# Antibody Fv design against a DUF2171 domain-containing protein

The target is a DUF2171 domain-containing protein from Hyphomicrobiales incertae sedis.

Target sequence: MADNEQDLPIRPGMTVVGSDGADIGTVERIRRDQIILSAEDSDDELQHAIPLDWVERVSDEVQLDRSADEAMEEWEELA

Starting Fv, numbered sequentially along each chain: VH: QVQLQQSGDDLVKPGASVKLSCKASGYTFTDNSIDWIKQRPGQGLEWIGRILPKRGITYYNEIFKGKATLTVDISSSTAYIQLSSLSSEDSAVYFCARGETGRSGMAYWGQGTSVTVSS VL: DIQMTQSPASLSASVGETVTITCRTSGDIYGDLAWYQQKQGKSPQLLVYNADKLEDGVPSRFSGSGSVTQYTLKISSLQPEDFGNYYCQHFHGVVYTFGGGTKVEIK

Backbone model:
Amino acid sequence: MADNEQDLPIRPGMTVVGSDGADIGTVERIRRDQIILSAEDSDDELQHAIPLDWVERVSDEVQLDRSADEAMEEWEELA
Amino acid sequence: QVQLQQSGDDLVKPGASVKLSCKASGYTFTDNSIDWIKQRPGQGLEWIGRILPKRGITYYNEIFKGKATLTVDISSSTAYIQLSSLSSEDSAVYFCARGETGRSGMAYWGQGTSVTVSS
Amino acid sequence: DIQMTQSPASLSASVGETVTITCRTSGDIYGDLAWYQQKQGKSPQLLVYNADKLEDGVPSRFSGSGSVTQYTLKISSLQPEDFGNYYCQHFHGVVYTFGGGTKVEIK
């Protein structure tokens, strides 16, 4: 039974929210153990990456283990 | 001095299960994935899956679902793979390797554990 | 899932020759690719990461290139210690499979 634990079903287009429910962005793709967020919500036009390890729960949304502000303070900017 | 030390080789009977270990040292265990790779004699590398130790998130190659189970013990900085319902096709060397968040490529590998399934 | 096709499966070359090994993918992997060398009875060793970045300590005669669905490992001026097996691996998505491998043998 437990040996078939479901992978986290993160798909492109899903909304990413902080532990506080605040919107962080939209999943564009996953690679290298990171979620790559769409650049559409960024005023600097940079894409951002967040580690998969920050993901606490996946439902209709991807919810992180930290607030949106904390995530945006710690996330990686992609060139 | 990142090091991955794998458990000793095993000789097991068909139908049994085996649990192999990979003890990590020289870095913060929860910062990186541990990947598992199978290599049959004279064959190529097969990616089995990986585990992200902080929350126990796992991803598997579809062909190993039901065969392999990846777990960790954070307190001992050790990753495990359990292989169930062993058959001759499971005879192989099993490697663990450390992944890197944000870059491709695994620079640190264990020495491999040879599993032999004998009839 | 991304399908990986590595070619050739084997090649023979003389010391001093330049060889290339190719990895083709079924979809764009955005440079999320690595190359490894494996000697008989040993663990794989990382040569190239992020498609074209040389790992520390790897001789400069190794180089990686490519984009989108086609990636190449080049070994210039082959040395005796370069004979062995080579593998690519992609890191796109969440399943990170290897290419089928290339055995490089001395002619």

Every structure and outcome here is a computational prediction, with no binding measured.

## Round 1

The mutations, serine in place of light-chain Tyr30 (CDR-L1) and aspartate in place of light-chain Phe91 (CDR-L3), seem to help predicted binding. Asp91 keeps the backbone hydrogen bond to target Arg32 and adds a salt bridge, as does heavy-chain Asp35. Ser30, like the tyrosine, lies against target Arg29. Pairing the arginine with acids plausibly explains the gain, though neither mutation is tested alone. This design becomes the template.

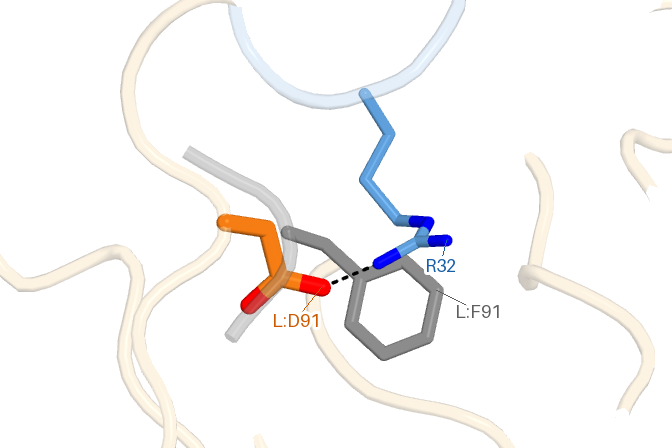
Light-chain aspartate in place of Phe91 beside target Arg32, with the old side chain gray, the new one orange and target residues blue. Only one of the repeated predictions is pictured each time, with dashes for its possible hydrogen bonds; some don't hold up in repeat predictions, and the text doesn't count them.

## Round 2

Predicted outcome of phenylalanine in place of heavy-chain Leu52 (CDR-H2): a greatly destabilized complex. Leucine rests against target Asp33 and Leu52, whereas the variant has no reliable placement. A rigid ring may fit poorly here.

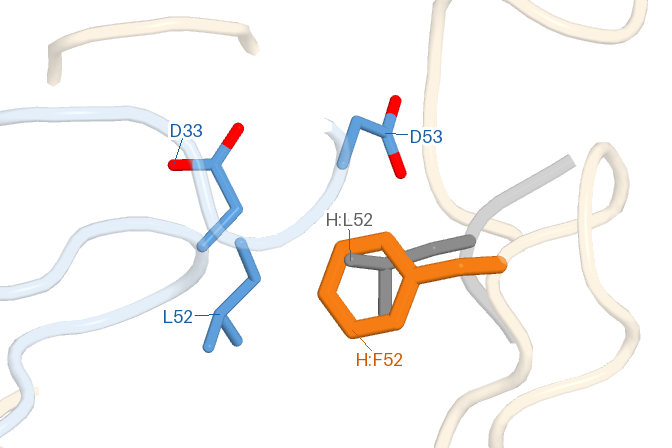
Heavy-chain phenylalanine in place of Leu52, with target Asp33, Leu52 and Asp53.

## Round 3

With phenylalanine in place of heavy-chain Thr101 (CDR-H3), predicted association is disfavored relative to the template. Threonine only grazes target Asp33 and Gln34, while the ring reaches Gln34, Ala49, Ile50, Pro51 and Glu76. This broader contact does not explain the decline.

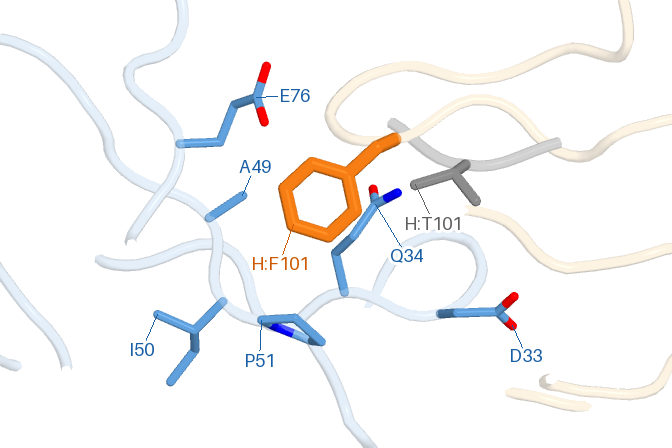
Heavy-chain phenylalanine in place of Thr101, with target Gln34, Pro51 and neighbors.

## Round 4

With leucine in place of heavy-chain Gly105 (CDR-H3), predicted affinity is far lower than the template's. Glycine sits just within reach of target Arg32, and the variant docks without confidence. There may be little room for a side chain.

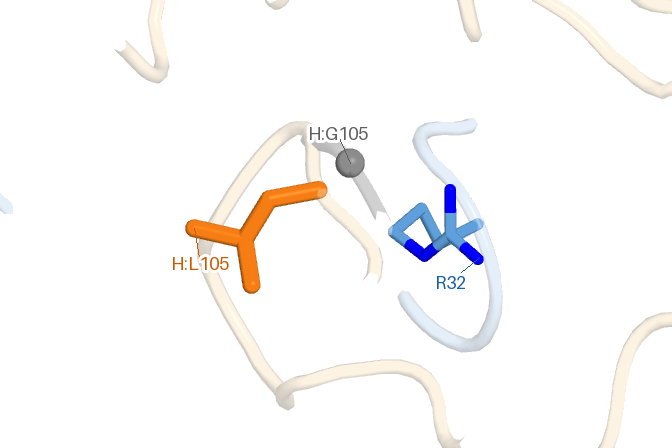
Heavy-chain leucine in place of Gly105, with target Arg32.

## Round 5

The model suggests that isoleucine in place of heavy-chain Ser104 (CDR-H3), with glutamate in place of light-chain Asp32 (CDR-L1), greatly loosens binding. In the template, Ser104 brushes target Arg31 and Arg32, while Asp32 pairs with target Arg29 and touches Arg31. No dependable pose remains. The charge is preserved, so added bulk or length at either site is a possible cause.

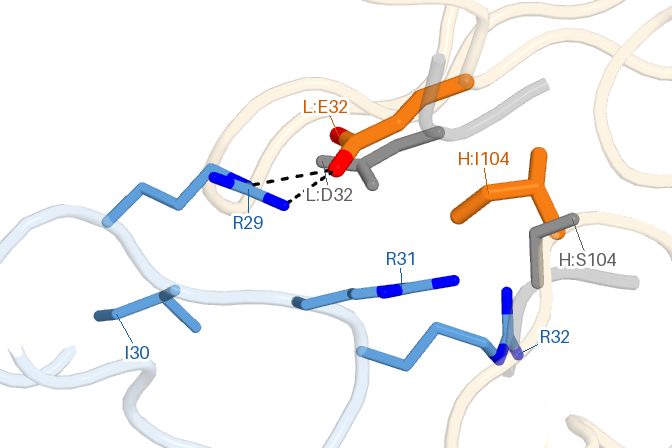
Light-chain glutamate in place of Asp32 and heavy-chain isoleucine in place of Ser104, with target Arg29 through Arg32.

## Round 6

Lysine in place of heavy-chain Gly102 and arginine in place of heavy-chain Ser104, both in CDR-H3, seem to hurt predicted binding badly. The template's Gly102 backbone hydrogen-bonds to target Arg31, but the variant's placement is uncertain. Long, positive side chains may crowd and repel target Arg31 and Arg32.

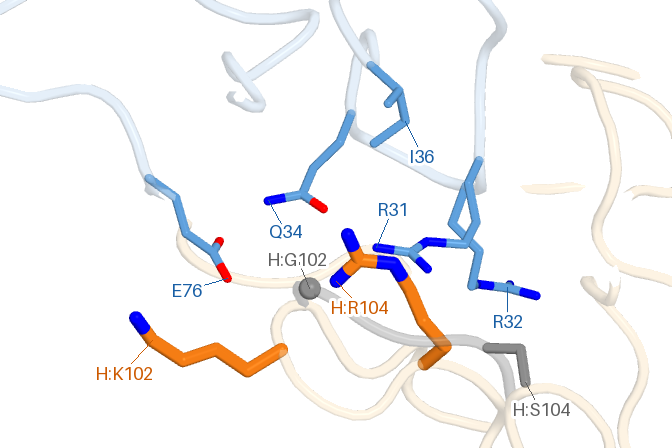
Heavy-chain lysine in place of Gly102 and arginine in place of Ser104, overlaid on the template's pose near target Arg31 and Arg32.

## Round 7

Predicted outcome of asparagine in place of both heavy-chain Lys54 (CDR-H2) and light-chain Gly93 (CDR-L3): a more stable complex. Asn93 retains glycine's backbone hydrogen bond to target Ile30 and adds another through its side chain. Asn54 largely gives up lysine's contact with target Asp53. Elsewhere, heavy-chain Ser33 gains hydrogen bonds to target Arg32 and Asp33. The amide's grip on the target strand may help, but the pair shares the credit. This is the new template.

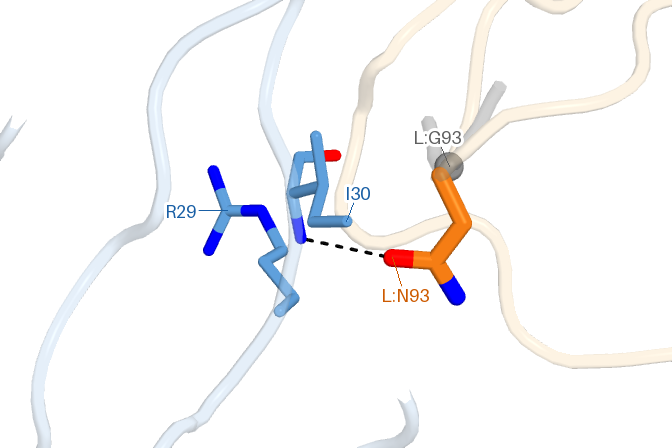
Light-chain asparagine in place of Gly93, with target Arg29 and Ile30.

## Round 8

With glycine in place of heavy-chain Ser104 and phenylalanine in place of light-chain Tyr96 (CDR-L3), the template is predicted to associate better than the variant. Position 104 still skims target Arg32, and the ring still lies against it. However, heavy-chain Asp35 loses its salt bridge to that arginine, and heavy-chain Ser33 loses its hydrogen bonds. Either missing hydroxyl might help organize this polar site.

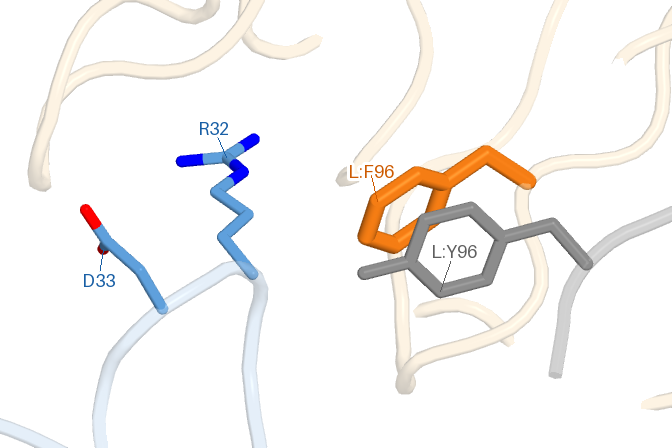
Light-chain phenylalanine in place of Tyr96, with target Arg32 and Asp33.

## Round 9

With arginine in place of heavy-chain Ile57 (CDR-H2) and proline in place of light-chain Asp32, computed affinity is lower than the template's. Arg57 trades packing on target Leu8 for hydrogen bonds to the backbone of target Val55 and Glu56. Proline forfeits the salt bridge to target Arg29. The binder shifts, and heavy-chain Tyr59 also leaves target Leu8. The new bonds apparently cannot repay these losses.

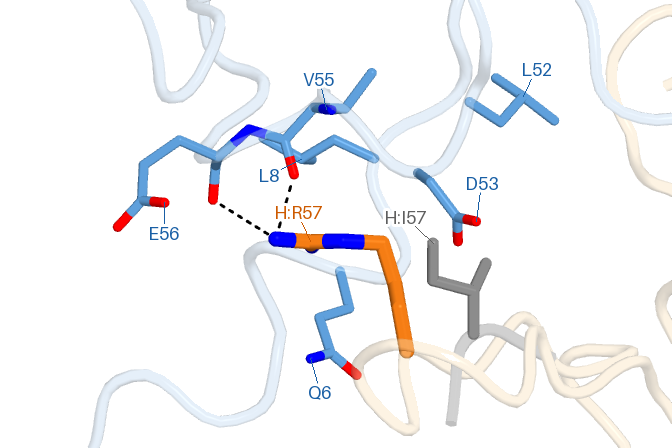
Heavy-chain arginine in place of Ile57, with target Leu8, Val55, Glu56 and neighbors.

## Round 10

Modeling indicates that threonine in place of heavy-chain Arg55 (CDR-H2) sharply weakens binding. Arginine hydrogen-bonds to the backbone of target Asp53 and Val55 and pairs with Glu56. Threonine keeps only packing on Asp53, and heavy-chain Ile57 loses target Leu8. Arginine's reach and charge probably anchor this loop.

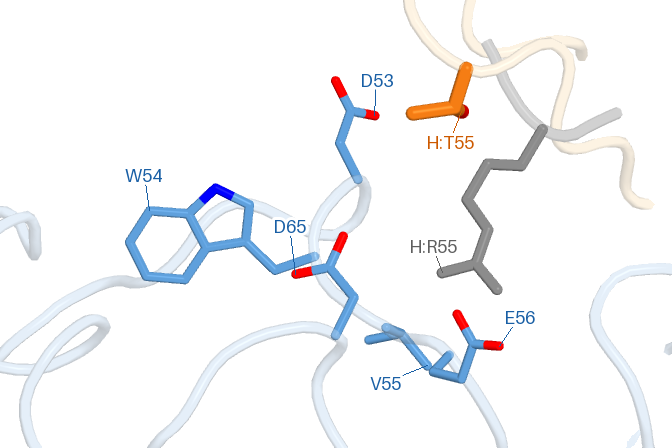
Heavy-chain threonine in place of Arg55, with target Asp53 through Glu56 and Asp65.

## Round 11

Arginine in place of both heavy-chain Leu52 and Ile57 seems to hurt modeled binding. Arg52 forms salt bridges with target Asp33 and Asp53 but no longer packs against target Leu52, and Arg57 only brushes target Leu8. Heavy-chain Arg55 also loses its bridge to target Glu56. Even on an acidic surface, new charge pairs may be worth less than the nonpolar packing they replace.

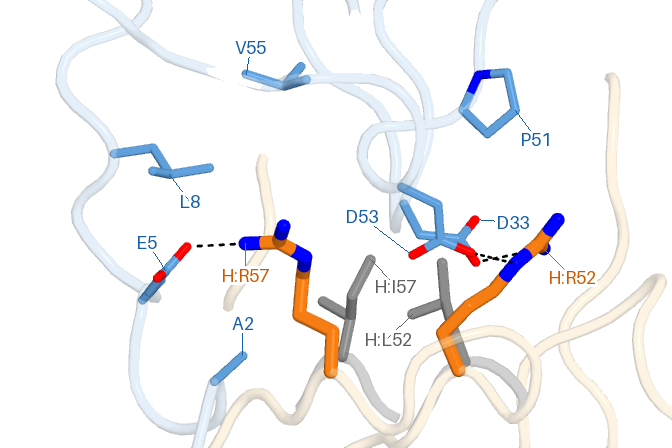
Heavy-chain arginine in place of Leu52 and Ile57 near target Leu8, Asp33 and Asp53, with the template overlaid on the variant's pose.

## Round 12

Predicted outcome of phenylalanine in place of heavy-chain Thr101, now on the round 7 template: a stabilized complex. Threonine contacts target Gln34, while the ring covers Asp33, Gln34 and Pro51, and aromatic rings often pack well on proline. The same mutation loses in round 3, so its value appears to depend on heavy-chain Asn54, light-chain Asn93 or both. The variant becomes the template.

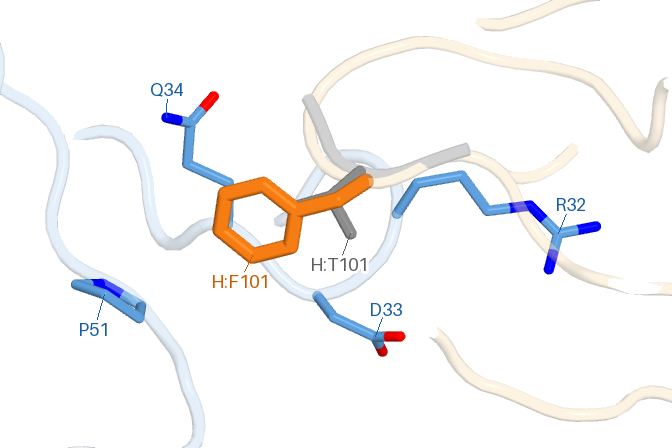
Heavy-chain phenylalanine in place of Thr101, with target Arg32, Asp33, Gln34 and Pro51.

## Round 13

For the binder carrying tryptophan in place of light-chain Asp91, predicted association is strongly disfavored relative to the template. The acid that pairs with target Arg32 is gone, and no trustworthy pose emerges. The starting design docks with phenylalanine here, so tryptophan's size may matter alongside the lost charge.

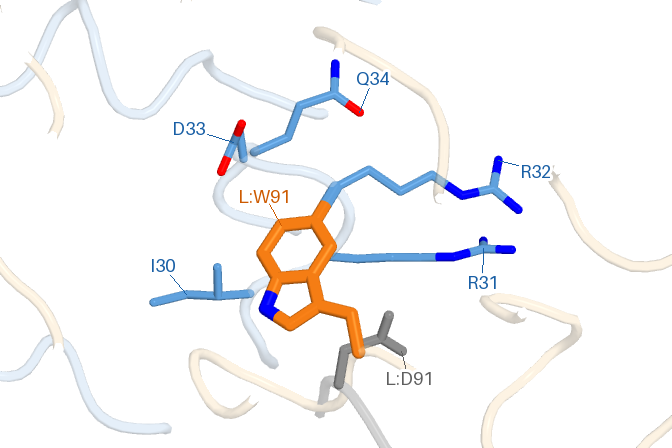
Light-chain tryptophan in place of Asp91, with target Ile30 through Gln34.

## Round 14

With tyrosine in place of heavy-chain Gly99 (CDR-H3), expected affinity falls far below the template's. Glycine makes only marginal contact with target Arg32, yet the variant cannot be placed confidently. As at heavy-chain Gly105, the empty space may be what matters.

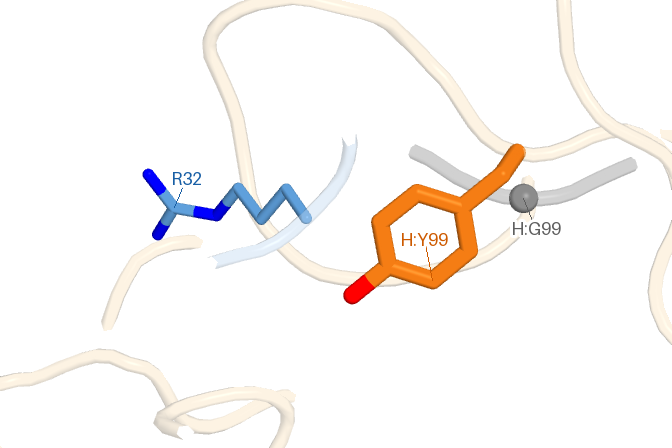
Heavy-chain tyrosine in place of Gly99, with target Arg32.

## Round 15

The model suggests that serine in place of both heavy-chain Thr30 (CDR-H1) and light-chain Asn93 loosens binding considerably. Ser93 loses asparagine's hold on target Arg29 and Ile30, and its backbone bonds to target Arg32 instead. Ser30 loses only a faint contact with target Asp53. The changed backbone pairing is the likelier cause, though it is not isolated.

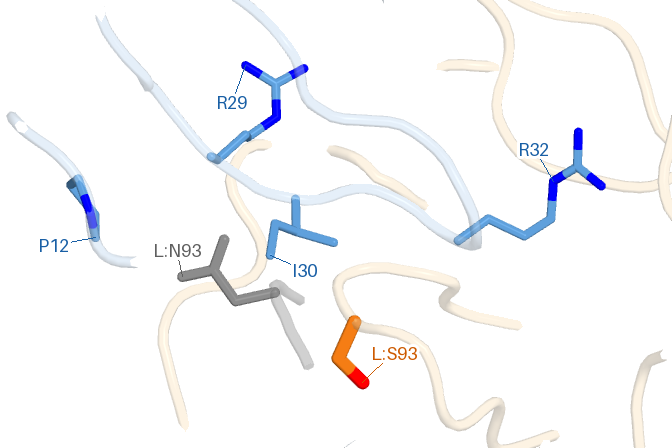
Light-chain serine in place of Asn93, with target Pro12, Arg29, Ile30 and Arg32.

## Round 16

Arginine in place of both heavy-chain Tyr59 (CDR-H2) and Gly105 seems to hurt predicted binding severely. Tyrosine spans target Gln6, Asp7, Leu8 and Leu52 and hydrogen-bonds to the Leu8 backbone. Arg59 engages only Asp7, now with a salt bridge. Arg105 finds no lasting partner, and the binder shifts. Lost aromatic packing and bulk near target Arg32 could both contribute.

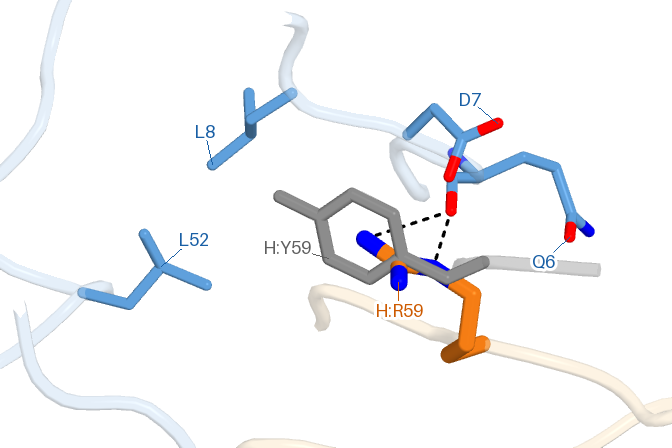
Heavy-chain arginine in place of Tyr59, with target Gln6, Asp7, Leu8 and Leu52.

## Final design

The round 12 template is the best overall, with a confidently modeled interface and far better predicted binding than the start. It carries light-chain Ser30, Asp91 and Asn93 and heavy-chain Asn54 and Phe101.

Final sequence: VH: QVQLQQSGDDLVKPGASVKLSCKASGYTFTDNSIDWIKQRPGQGLEWIGRILPNRGITYYNEIFKGKATLTVDISSSTAYIQLSSLSSEDSAVYFCARGEFGRSGMAYWGQGTSVTVSS VL: DIQMTQSPASLSASVGETVTITCRTSGDISGDLAWYQQKQGKSPQLLVYNADKLEDGVPSRFSGSGSVTQYTLKISSLQPEDFGNYYCQHDHNVVYTFGGGTKVEIK

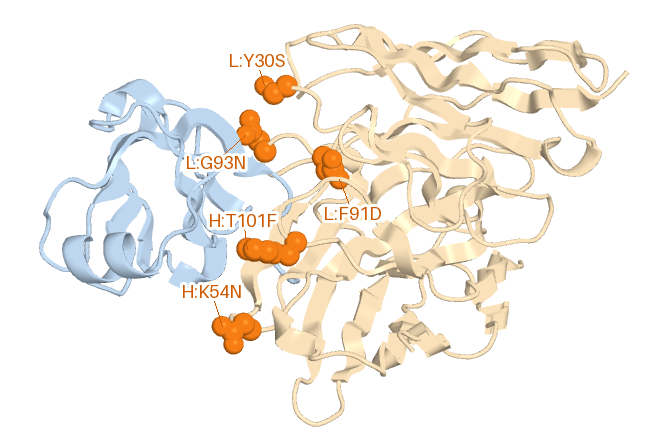
The final complex, with the target pale blue, the binder pale orange and side chains that differ from the start as orange spheres.

## What this target wants

The predictions favor a compact, acidic site for the loop residue Arg32 of the target, with light-chain Asp91 and heavy-chain Asp35 supplying charge and light-chain Tyr96 alongside. Target Asp33 takes heavy-chain Arg50 and Ser33 as polar partners. Along the adjoining strand, light-chain Asp32 pairs with target Arg29, and light-chain Asn93 bonds to the target Ile30 backbone.

In the heavy chain, they favor aliphatic Leu52 and Ile57 and aromatic Tyr59 over the target's Leu8 and Leu52 patch, with long, basic Arg55 reaching the target backbone at Asp53 and Val55. Phe101 suits target Pro51, but is favored only with the round 7 mutations present.

They disfavor bulk at heavy-chain Gly99 and Gly105, phenylalanine at heavy-chain 52 and tryptophan at light-chain 91. Paired mutations also caution against large or positive side chains at heavy-chain 102 and 104, and against trading nonpolar packing for salt bridges.